Mutations in a minibinder designed against phosphoglycolate phosphatase

The target was phosphoglycolate phosphatase from Gammaproteobacteria.

Target sequence: MKSNHTDCVLFDLDGTFADTAQDLHYALNLQLERHGREPVSFQQLRPSVSHGSRAMLQVGFGIDPEHPDFSALQKEFLDLYLQNIAQQTKPFEGMLELLDELESLAIRWGIVTNKPARLTDPLMQKLGLQQRASAVISGDTTPYAKPHPEPILQACRESDASPERTLYIGDAQRDIEAGRNAGTRTLIAMFGYLGETDKPETWQADGRIDHPAQILEWL

Starting binder sequence: QNLELTDDEYAEIKLVRKANRLLSKIAREHGARGFRAEALDAVFDGDYENASPDERELMEVIKKLPPETVEELRRLREEIRRLKARR

Co-folded model of the target and the binder:
């Protein structure tokens, strides 16, 4: 079926494209053990994953970026995560089939994440998907991070697609804000890392999906 | 242990993406299914007997392309192969 509205589909990474929470949880608990601290449960950590290492370190160590040890703990956490990159991480169920269909329809796809490139790039390489993506924009690829629209706009440029013919999918409010600011249509990945305090009905997305295959209804 | 991508790996990724973008445009212009850069090996090596349906479709589409477009695809494929060989 030929698309009438969509030339490009862009995804947030954590909690949308790939189920990364288990490897992040492992890395945080390994770090906590090194510091003589009690582990955190998976359920306790999971809602913070899409908000980055700052949120996860708040859960694990109770610190924020103003804490004098923050930079060192952040580096250690990310190094431990990198050392164990993609041990359990897989694309969400149905995602690989969706990518095959997008490619067969000549629809470009890519990643727009606030995750740093030094983590994103080896992760995408280990999944075997780095070269298939039309763009992989990381948190440090442009001067701005989501909810600023620039990372999405850069992905559109690299994908040879206009924002108004692009779908952006994410599981956090900042994703929907970034997509709206960029002028894309937006979908909420309801299978992602939403927490109890999230109110996705208030994010003003164009729609919500419970499974990657439902994206085909929006092309 | 070396988990970071090398300069050659980044160069390969950029070339593969460039090839895929050109192939995507070609597919749309000819009403064809999407193609991937991997199909270029079958096309330019002439392996018609073992070609997949998608590869055979690209072989037919290439016959209709301007010579300069075919040459750009050929250069991209050769450059990608050169970088892979250095790995």

All structures and binding outcomes described here were predicted by computation, and none was measured.

Mutant 1. With L5→F in the starting binder, predicted affinity fell. L5, in the loop before helix 1, had rested against the helical target residues D121 and Q125. Phenylalanine kept these contacts and also reached target Q130, so lost contact did not explain the result. The rigid ring may have fitted this surface less comfortably than a branched aliphatic chain. The starting design remained the current lead.

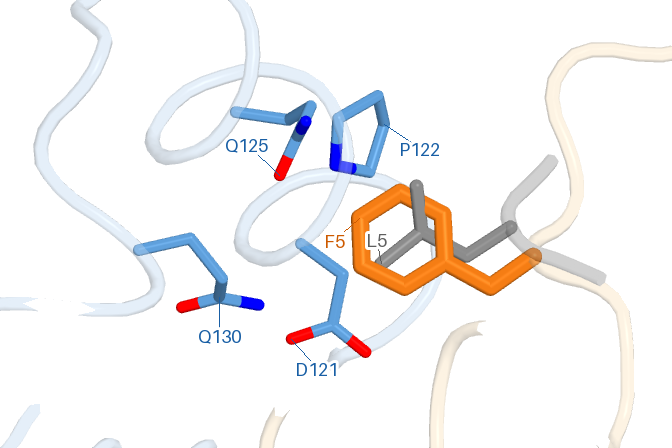
Binder L5→F near target D121, P122, Q125 and Q130, with the old side chain in gray, the new one in orange and target residues in blue. The close-ups each come from a single predicted structure, whose polar contacts are dashed; a bond that most other predictions lack is treated as absent in the text.

Mutant 2. The mutation E12→Q was predicted to be deleterious. In binder helix 1, E12 had lain against target Q131 and formed a hydrogen bond with it, whereas glutamine only grazed that residue. Elsewhere, binder R28 lost a salt bridge to target D7 and moved away from the like charge of target R165. Glutamate and glutamine are similar in shape, so the charged carboxylate was probably the better partner for the Q131 amide. E12 was retained.

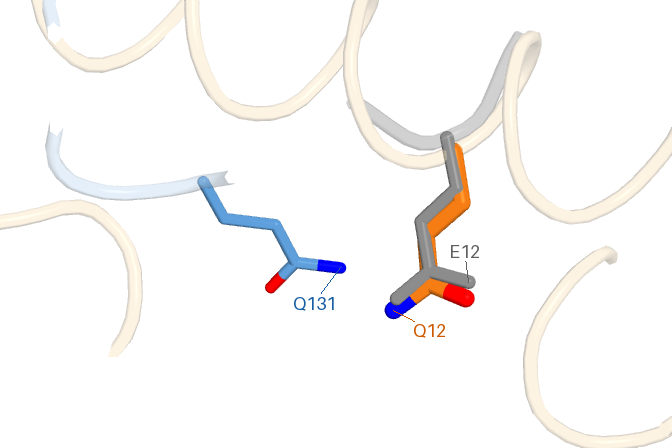
Binder E12→Q beside target Q131.

Mutant 3. Predicted affinity fell sharply with L5→A. The mutant could not be placed on the target with confidence, so no new contacts could be assigned. A methyl group would be too short to cover the surface that leucine had occupied on target D121 and Q125. Together with mutant 1, this suggested that the site preferred a nonpolar side chain of intermediate size. Leucine was kept.

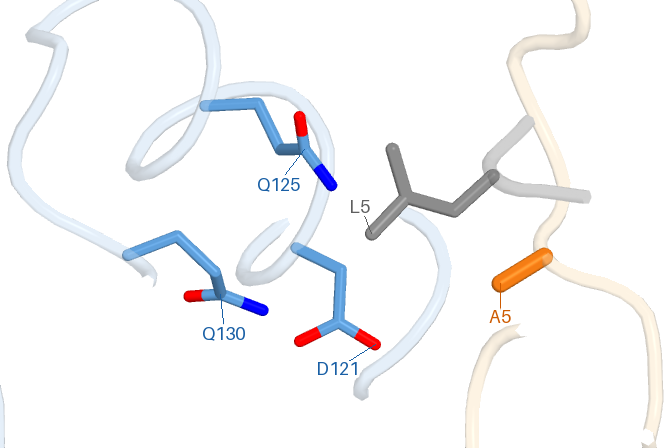
Binder L5→A with target D121, Q125 and Q130.

Mutant 4. R36→Y was predicted to be severely damaging. From a binder loop, R36 had formed salt bridges with D100 and E103 on a target helix, although it also lay near the positive charge of target R132. No reliable binding mode emerged for the tyrosine mutant. A neutral aromatic side chain cannot pair ionically with carboxylates, and that attraction probably mattered more than any repulsion from R132. The mutation was discarded.

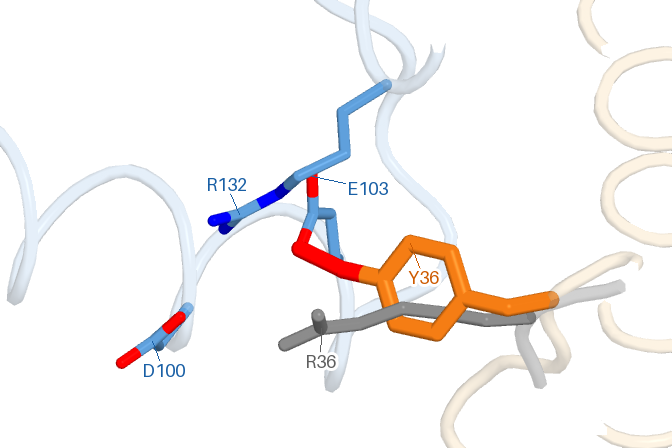
Binder R36→Y near target D100, E103 and R132.

Mutant 5. For R17→N, the predicted effect was strongly negative. R17, in binder helix 1, had made hydrogen bonds to the backbone of target Q130 and A133 and to the Q130 side chain, while lying against A133, S134 and V136. With asparagine, the placement of the binder became uncertain. Arginine carries several hydrogen-bond donors at the end of a long chain, which suits it to exposed backbone carbonyls, and asparagine presumably could not span the distance. R17 stayed.

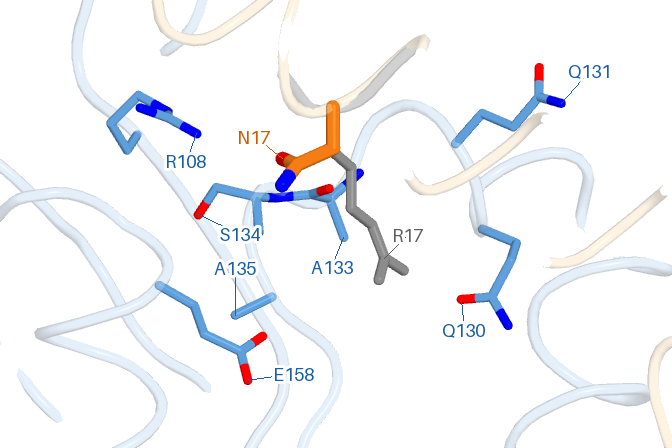
Binder R17→N, superposed on the earlier pose, with target Q130, A133, S134 and A135.

Mutant 6. E12→L lowered predicted affinity. Leucine cannot hydrogen-bond through its side chain, and it made only marginal contact with target Q131, from which binder I13 also withdrew. Binder R28 again moved away from target D7 and R165, this time meeting R108. Binder E4 gained a salt bridge to target R118, and binder R21 settled against target E158, but these gains evidently did not compensate. Both replacements of E12 thus pointed to the value of its hydrogen bond, and the current lead was unchanged.

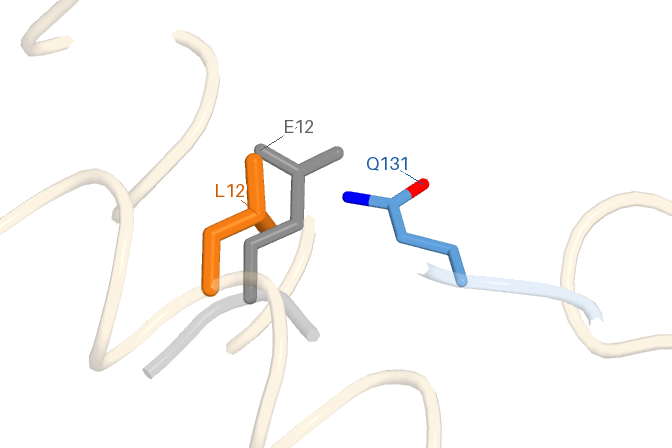
Binder E12→L beside target Q131.

Mutant 7. A large drop in predicted affinity followed R33→Y. This binder loop residue had only brushed target S104, and the mutant yielded no dependable pose. So slight a contact did not account for the outcome. One possibility was that tyrosine disturbed the loop that also carries G34, whose backbone was hydrogen-bonded to that of target S104, and R36. Arginine was retained.

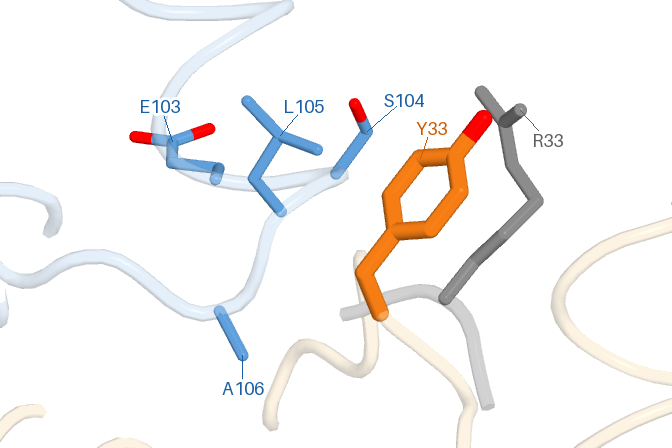
Binder R33→Y, superposed on the earlier pose, near target E103, S104, L105 and A106.

Mutant 8. The combination of I13→L, R17→N and R21→H, all in binder helix 1, was predicted to be highly deleterious. I13 had contacted target Q130 and Q131, R17 had held the backbone of Q130 and A133, and R21 had hydrogen-bonded to the backbone of target E158 while resting against D160. The resulting complex was too uncertain to interpret. R17→N alone had had a similar effect in mutant 5 and could have been sufficient here, so the other mutations could not be judged. None was carried forward.

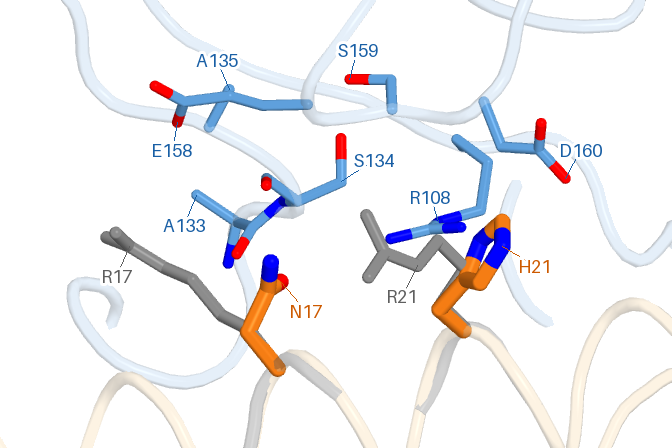
Binder R17→N and R21→H, superposed on the earlier pose, with target A133, S134, E158 and D160.

Mutant 9. With R17→I, predicted affinity fell steeply. No well-defined complex was obtained. Isoleucine offers nonpolar surface that might in principle have met target A133 or V136, but it is short and has no side-chain donors for the carbonyls of Q130 and A133. Hydrophobic contact alone therefore seemed unable to replace arginine, and the starting design was still the current lead.

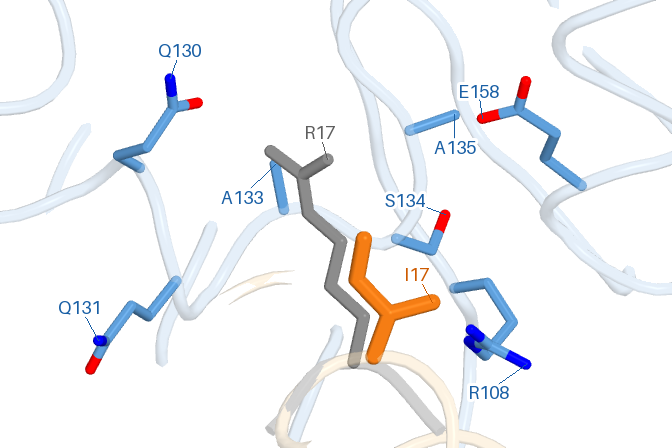
Binder R17→I, superposed on the earlier pose, with target Q130, A133, S134 and A135.

Mutant 10. N2→S was predicted to be beneficial. Neither asparagine nor serine made persistent contact with the target from this loop position near the binder's N-terminus. Farther along the chain, binder R28 lost both its salt bridge to target D7 and its proximity to target R165. The same changes had accompanied lower predicted affinity in mutants 2 and 6, so the contacts offered no clear explanation. This mutant became the current lead, and S2 was carried forward.

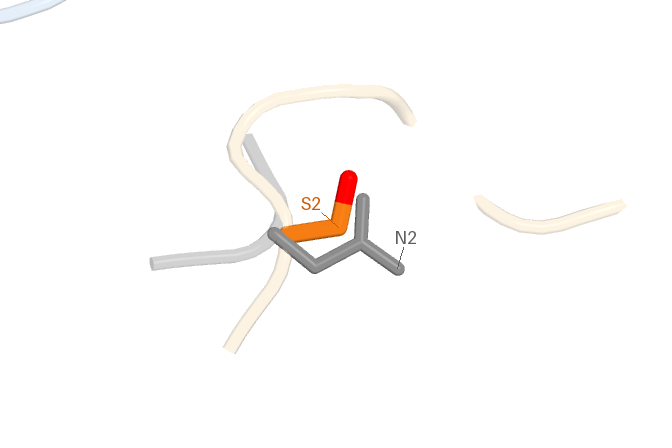
Binder N2→S, with no target residue close enough to be drawn.

Mutant 11. When L5→F was introduced into the current lead, the predicted effect was strongly negative. As in mutant 1, phenylalanine preserved the contacts of leucine with target D121 and Q125, but this time its additional neighbour was P122. More extensive contact had now coincided with lower predicted affinity in both backgrounds, which suggested that shape mattered more here than buried area. L5 was kept.

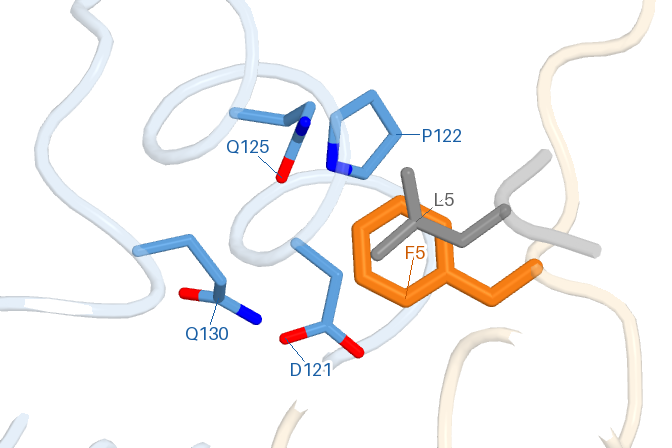
Binder L5→F with target D121, P122, Q125 and Q130.

Mutant 12. Predicted affinity dropped markedly with R28→W. In the current lead, this helix 1 arginine sat near the like charge of target R108, an apparently unfavourable arrangement. Tryptophan removed the charge and lay against target K2 and A106, but the backbone hydrogen bond between binder G34 and target S104 was lost. The bulky indole may have displaced the adjacent binder loop, at a cost greater than any relief of repulsion. The mutation was not adopted.

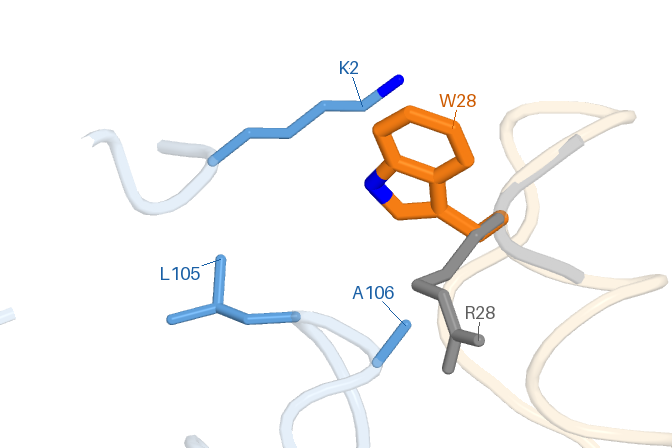
Binder R28→W near target K2, L105 and A106, with the old binder superposed on the new pose.

Mutant 13. Predicted affinity rose with R21→K. Although R21 had engaged target E158 and D160 in the starting design, in the current lead it only skimmed S134 and E158. Lysine restored the hydrogen bond to the E158 backbone and the contact with D160, and added a salt bridge to D160. Its compact ammonium group on a flexible chain probably fitted between the carbonyl and the carboxylate better than the broad guanidinium group did. This mutant, carrying S2 and K21, became the current lead.

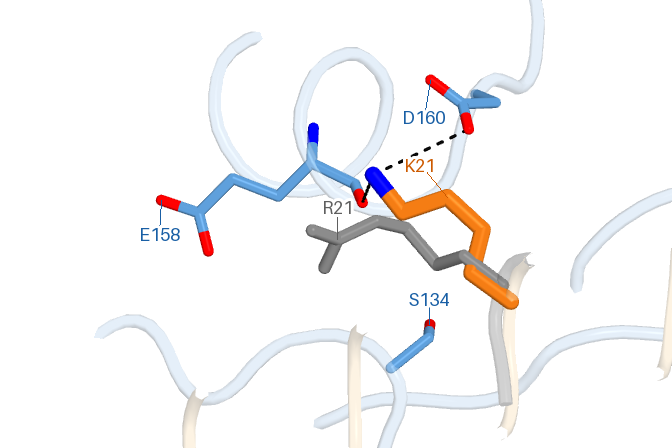
Binder R21→K with target S134, E158 and D160.

Mutant 14. Together, L3→Y, I13→T and G31→N were predicted to be advantageous. In the binder's N-terminal loop, tyrosine rested on target L82 and Q83, as leucine had. In helix 1, threonine kept the contacts of isoleucine with target Q130 and Q131. Loop position 31, previously without a stable partner, now lightly touched target K2. Binder L5 also gained contact with target P122, while binder N20 lost a hydrogen bond to the Q131 backbone. A broader ring against L82 or a more polar residue beside the glutamines might have helped, but no mutation was tested alone and none could be given the credit. All three were carried into the new current lead.

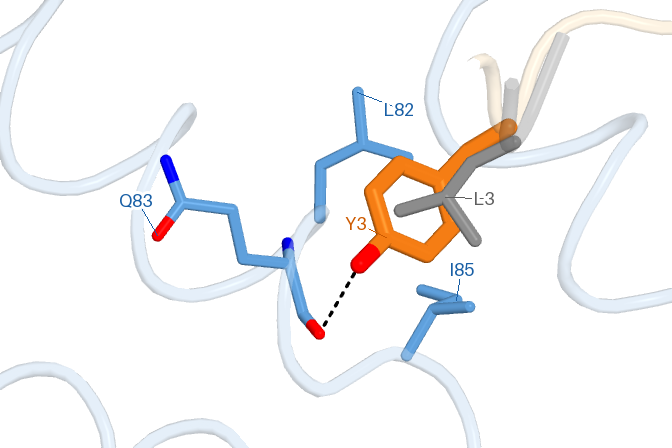
Binder L3→Y with target L82, Q83 and I85.

Mutant 15. In this background, R17→N was predicted to be very damaging. Arginine had still been hydrogen-bonded to the Q130 side chain and to the backbone of target Q130 and A133, and had lain against A133 and V136. Asparagine once more left the binder without a credible placement. The mutations accumulated elsewhere had apparently not reduced the dependence on R17, which was retained.

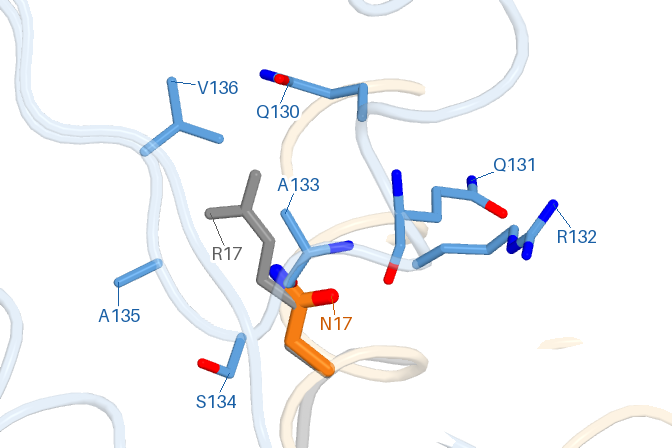
Binder R17→N, superposed on the earlier pose, with target Q130, A133, S134 and V136.

Mutant 16. K21→F caused a large fall in predicted affinity. The hydrogen bond to the target E158 backbone and the salt bridge to D160 disappeared, and the ring lay instead against target A106 and R108. The whole binder shifted: Y3 left target L82 and Q83, and L5 left P122. Binder E4 met target A117 and R118 but also approached the like charge of D140. An aromatic side chain seemed unable to satisfy the acidic site, and its move to another surface may have pulled the distant N-terminal loop out of position. K21 was kept.

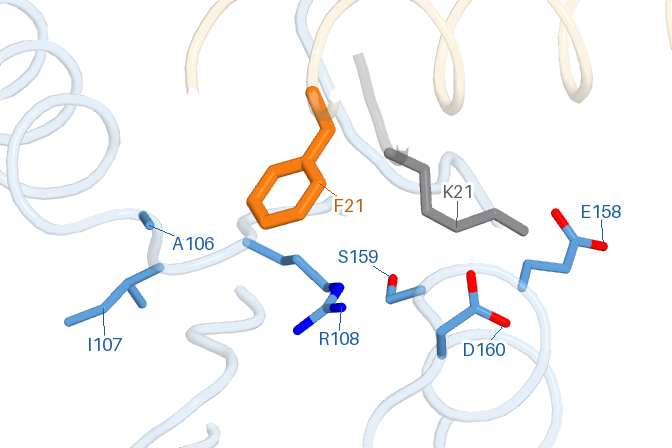
Binder K21→F near target A106, R108, E158 and D160.

Mutant 17. Y10→R was predicted to be neutral. In binder helix 1, Y10 had rested against target D121 and hydrogen-bonded to it. Arginine could in principle have paired with this aspartate, but it made no lasting target contact. The contacts of binder L5 with target P122 and of binder T13 with target Q130 were also lost. That these losses were tolerated suggested that they, and the interaction of Y10 with D121, contributed little. With no gain predicted, the current lead kept Y10.

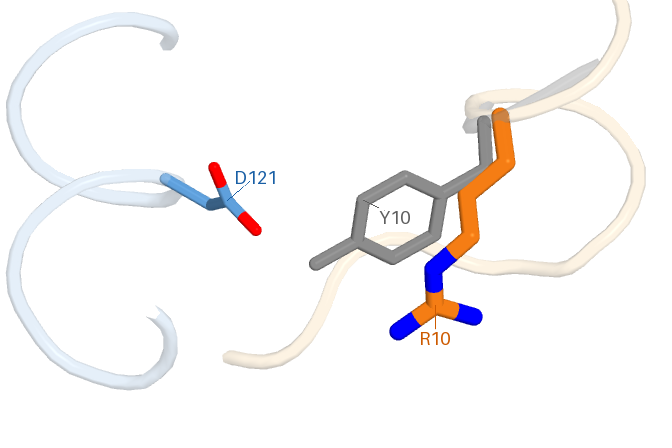
Binder Y10→R beside target D121.

Mutant 18. The predicted effect of R17→Q was strongly negative. The hydrogen bonds of arginine to target Q130 and A133 had no identifiable replacement, since the mutant could not be positioned reliably. Glutamine is longer than asparagine and can donate hydrogen bonds, but it still lacks the reach, charge and guanidinium group of arginine. Some combination of these features was probably needed, as asparagine and isoleucine had fared similarly. The mutation was discarded.

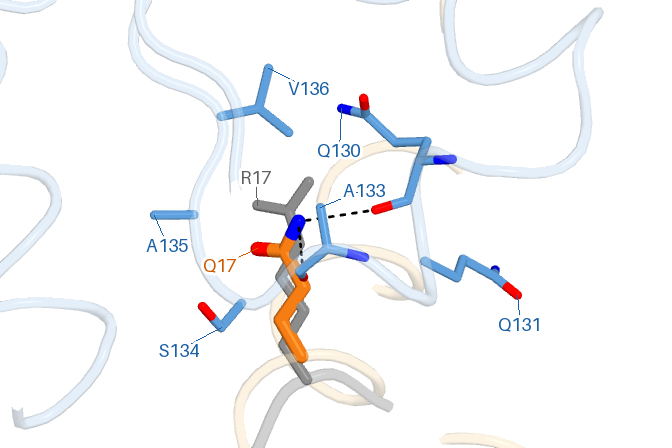
Binder R17→Q with target Q130, A133, S134 and V136.

The best design overall was mutant 14, which differed from the start by N2→S, L3→Y, I13→T, R21→K and G31→N. Its predicted affinity was far higher than that of the starting binder, and its interface was modelled with confidence.

Final binder sequence: QSYELTDDEYAETKLVRKANKLLSKIAREHNARGFRAEALDAVFDGDYENASPDERELMEVIKKLPPETVEELRRLREEIRRLKARR

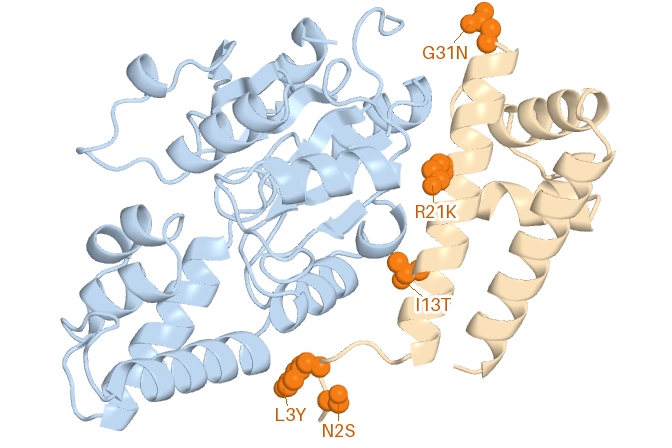
The final complex, with the target in pale blue, the binder in pale orange and the side chains that differ from the start as orange spheres.

Overall, the predictions favoured a binder that met this largely polar surface with well-placed charged side chains. Arginine at binder position 17 appeared central, hydrogen-bonding to target Q130 and A133, and no shorter polar or nonpolar replacement tested was tolerated. Lysine was preferred at position 21, against the target E158 backbone and D160. Glutamate was favoured at 12 for target Q131, and arginine at 36 for the acidic patch around E103. Position 5 called for a medium-sized aliphatic residue, leucine, against target D121, P122 and Q125.

Around these positions, the favoured design placed Y3 on target L82 and Q83, T13 and V16 on Q131, and S24 and R28 at the A106 backbone, while G34 bonded to the S104 backbone. The individual contributions of most of these contacts were not isolated, and Y10 appeared replaceable. The predictions argued against shrinking position 5, removing the charge at 12, or introducing aromatic rings at 5, 21, 28, 33 or 36, even where a ring made new contacts with the target.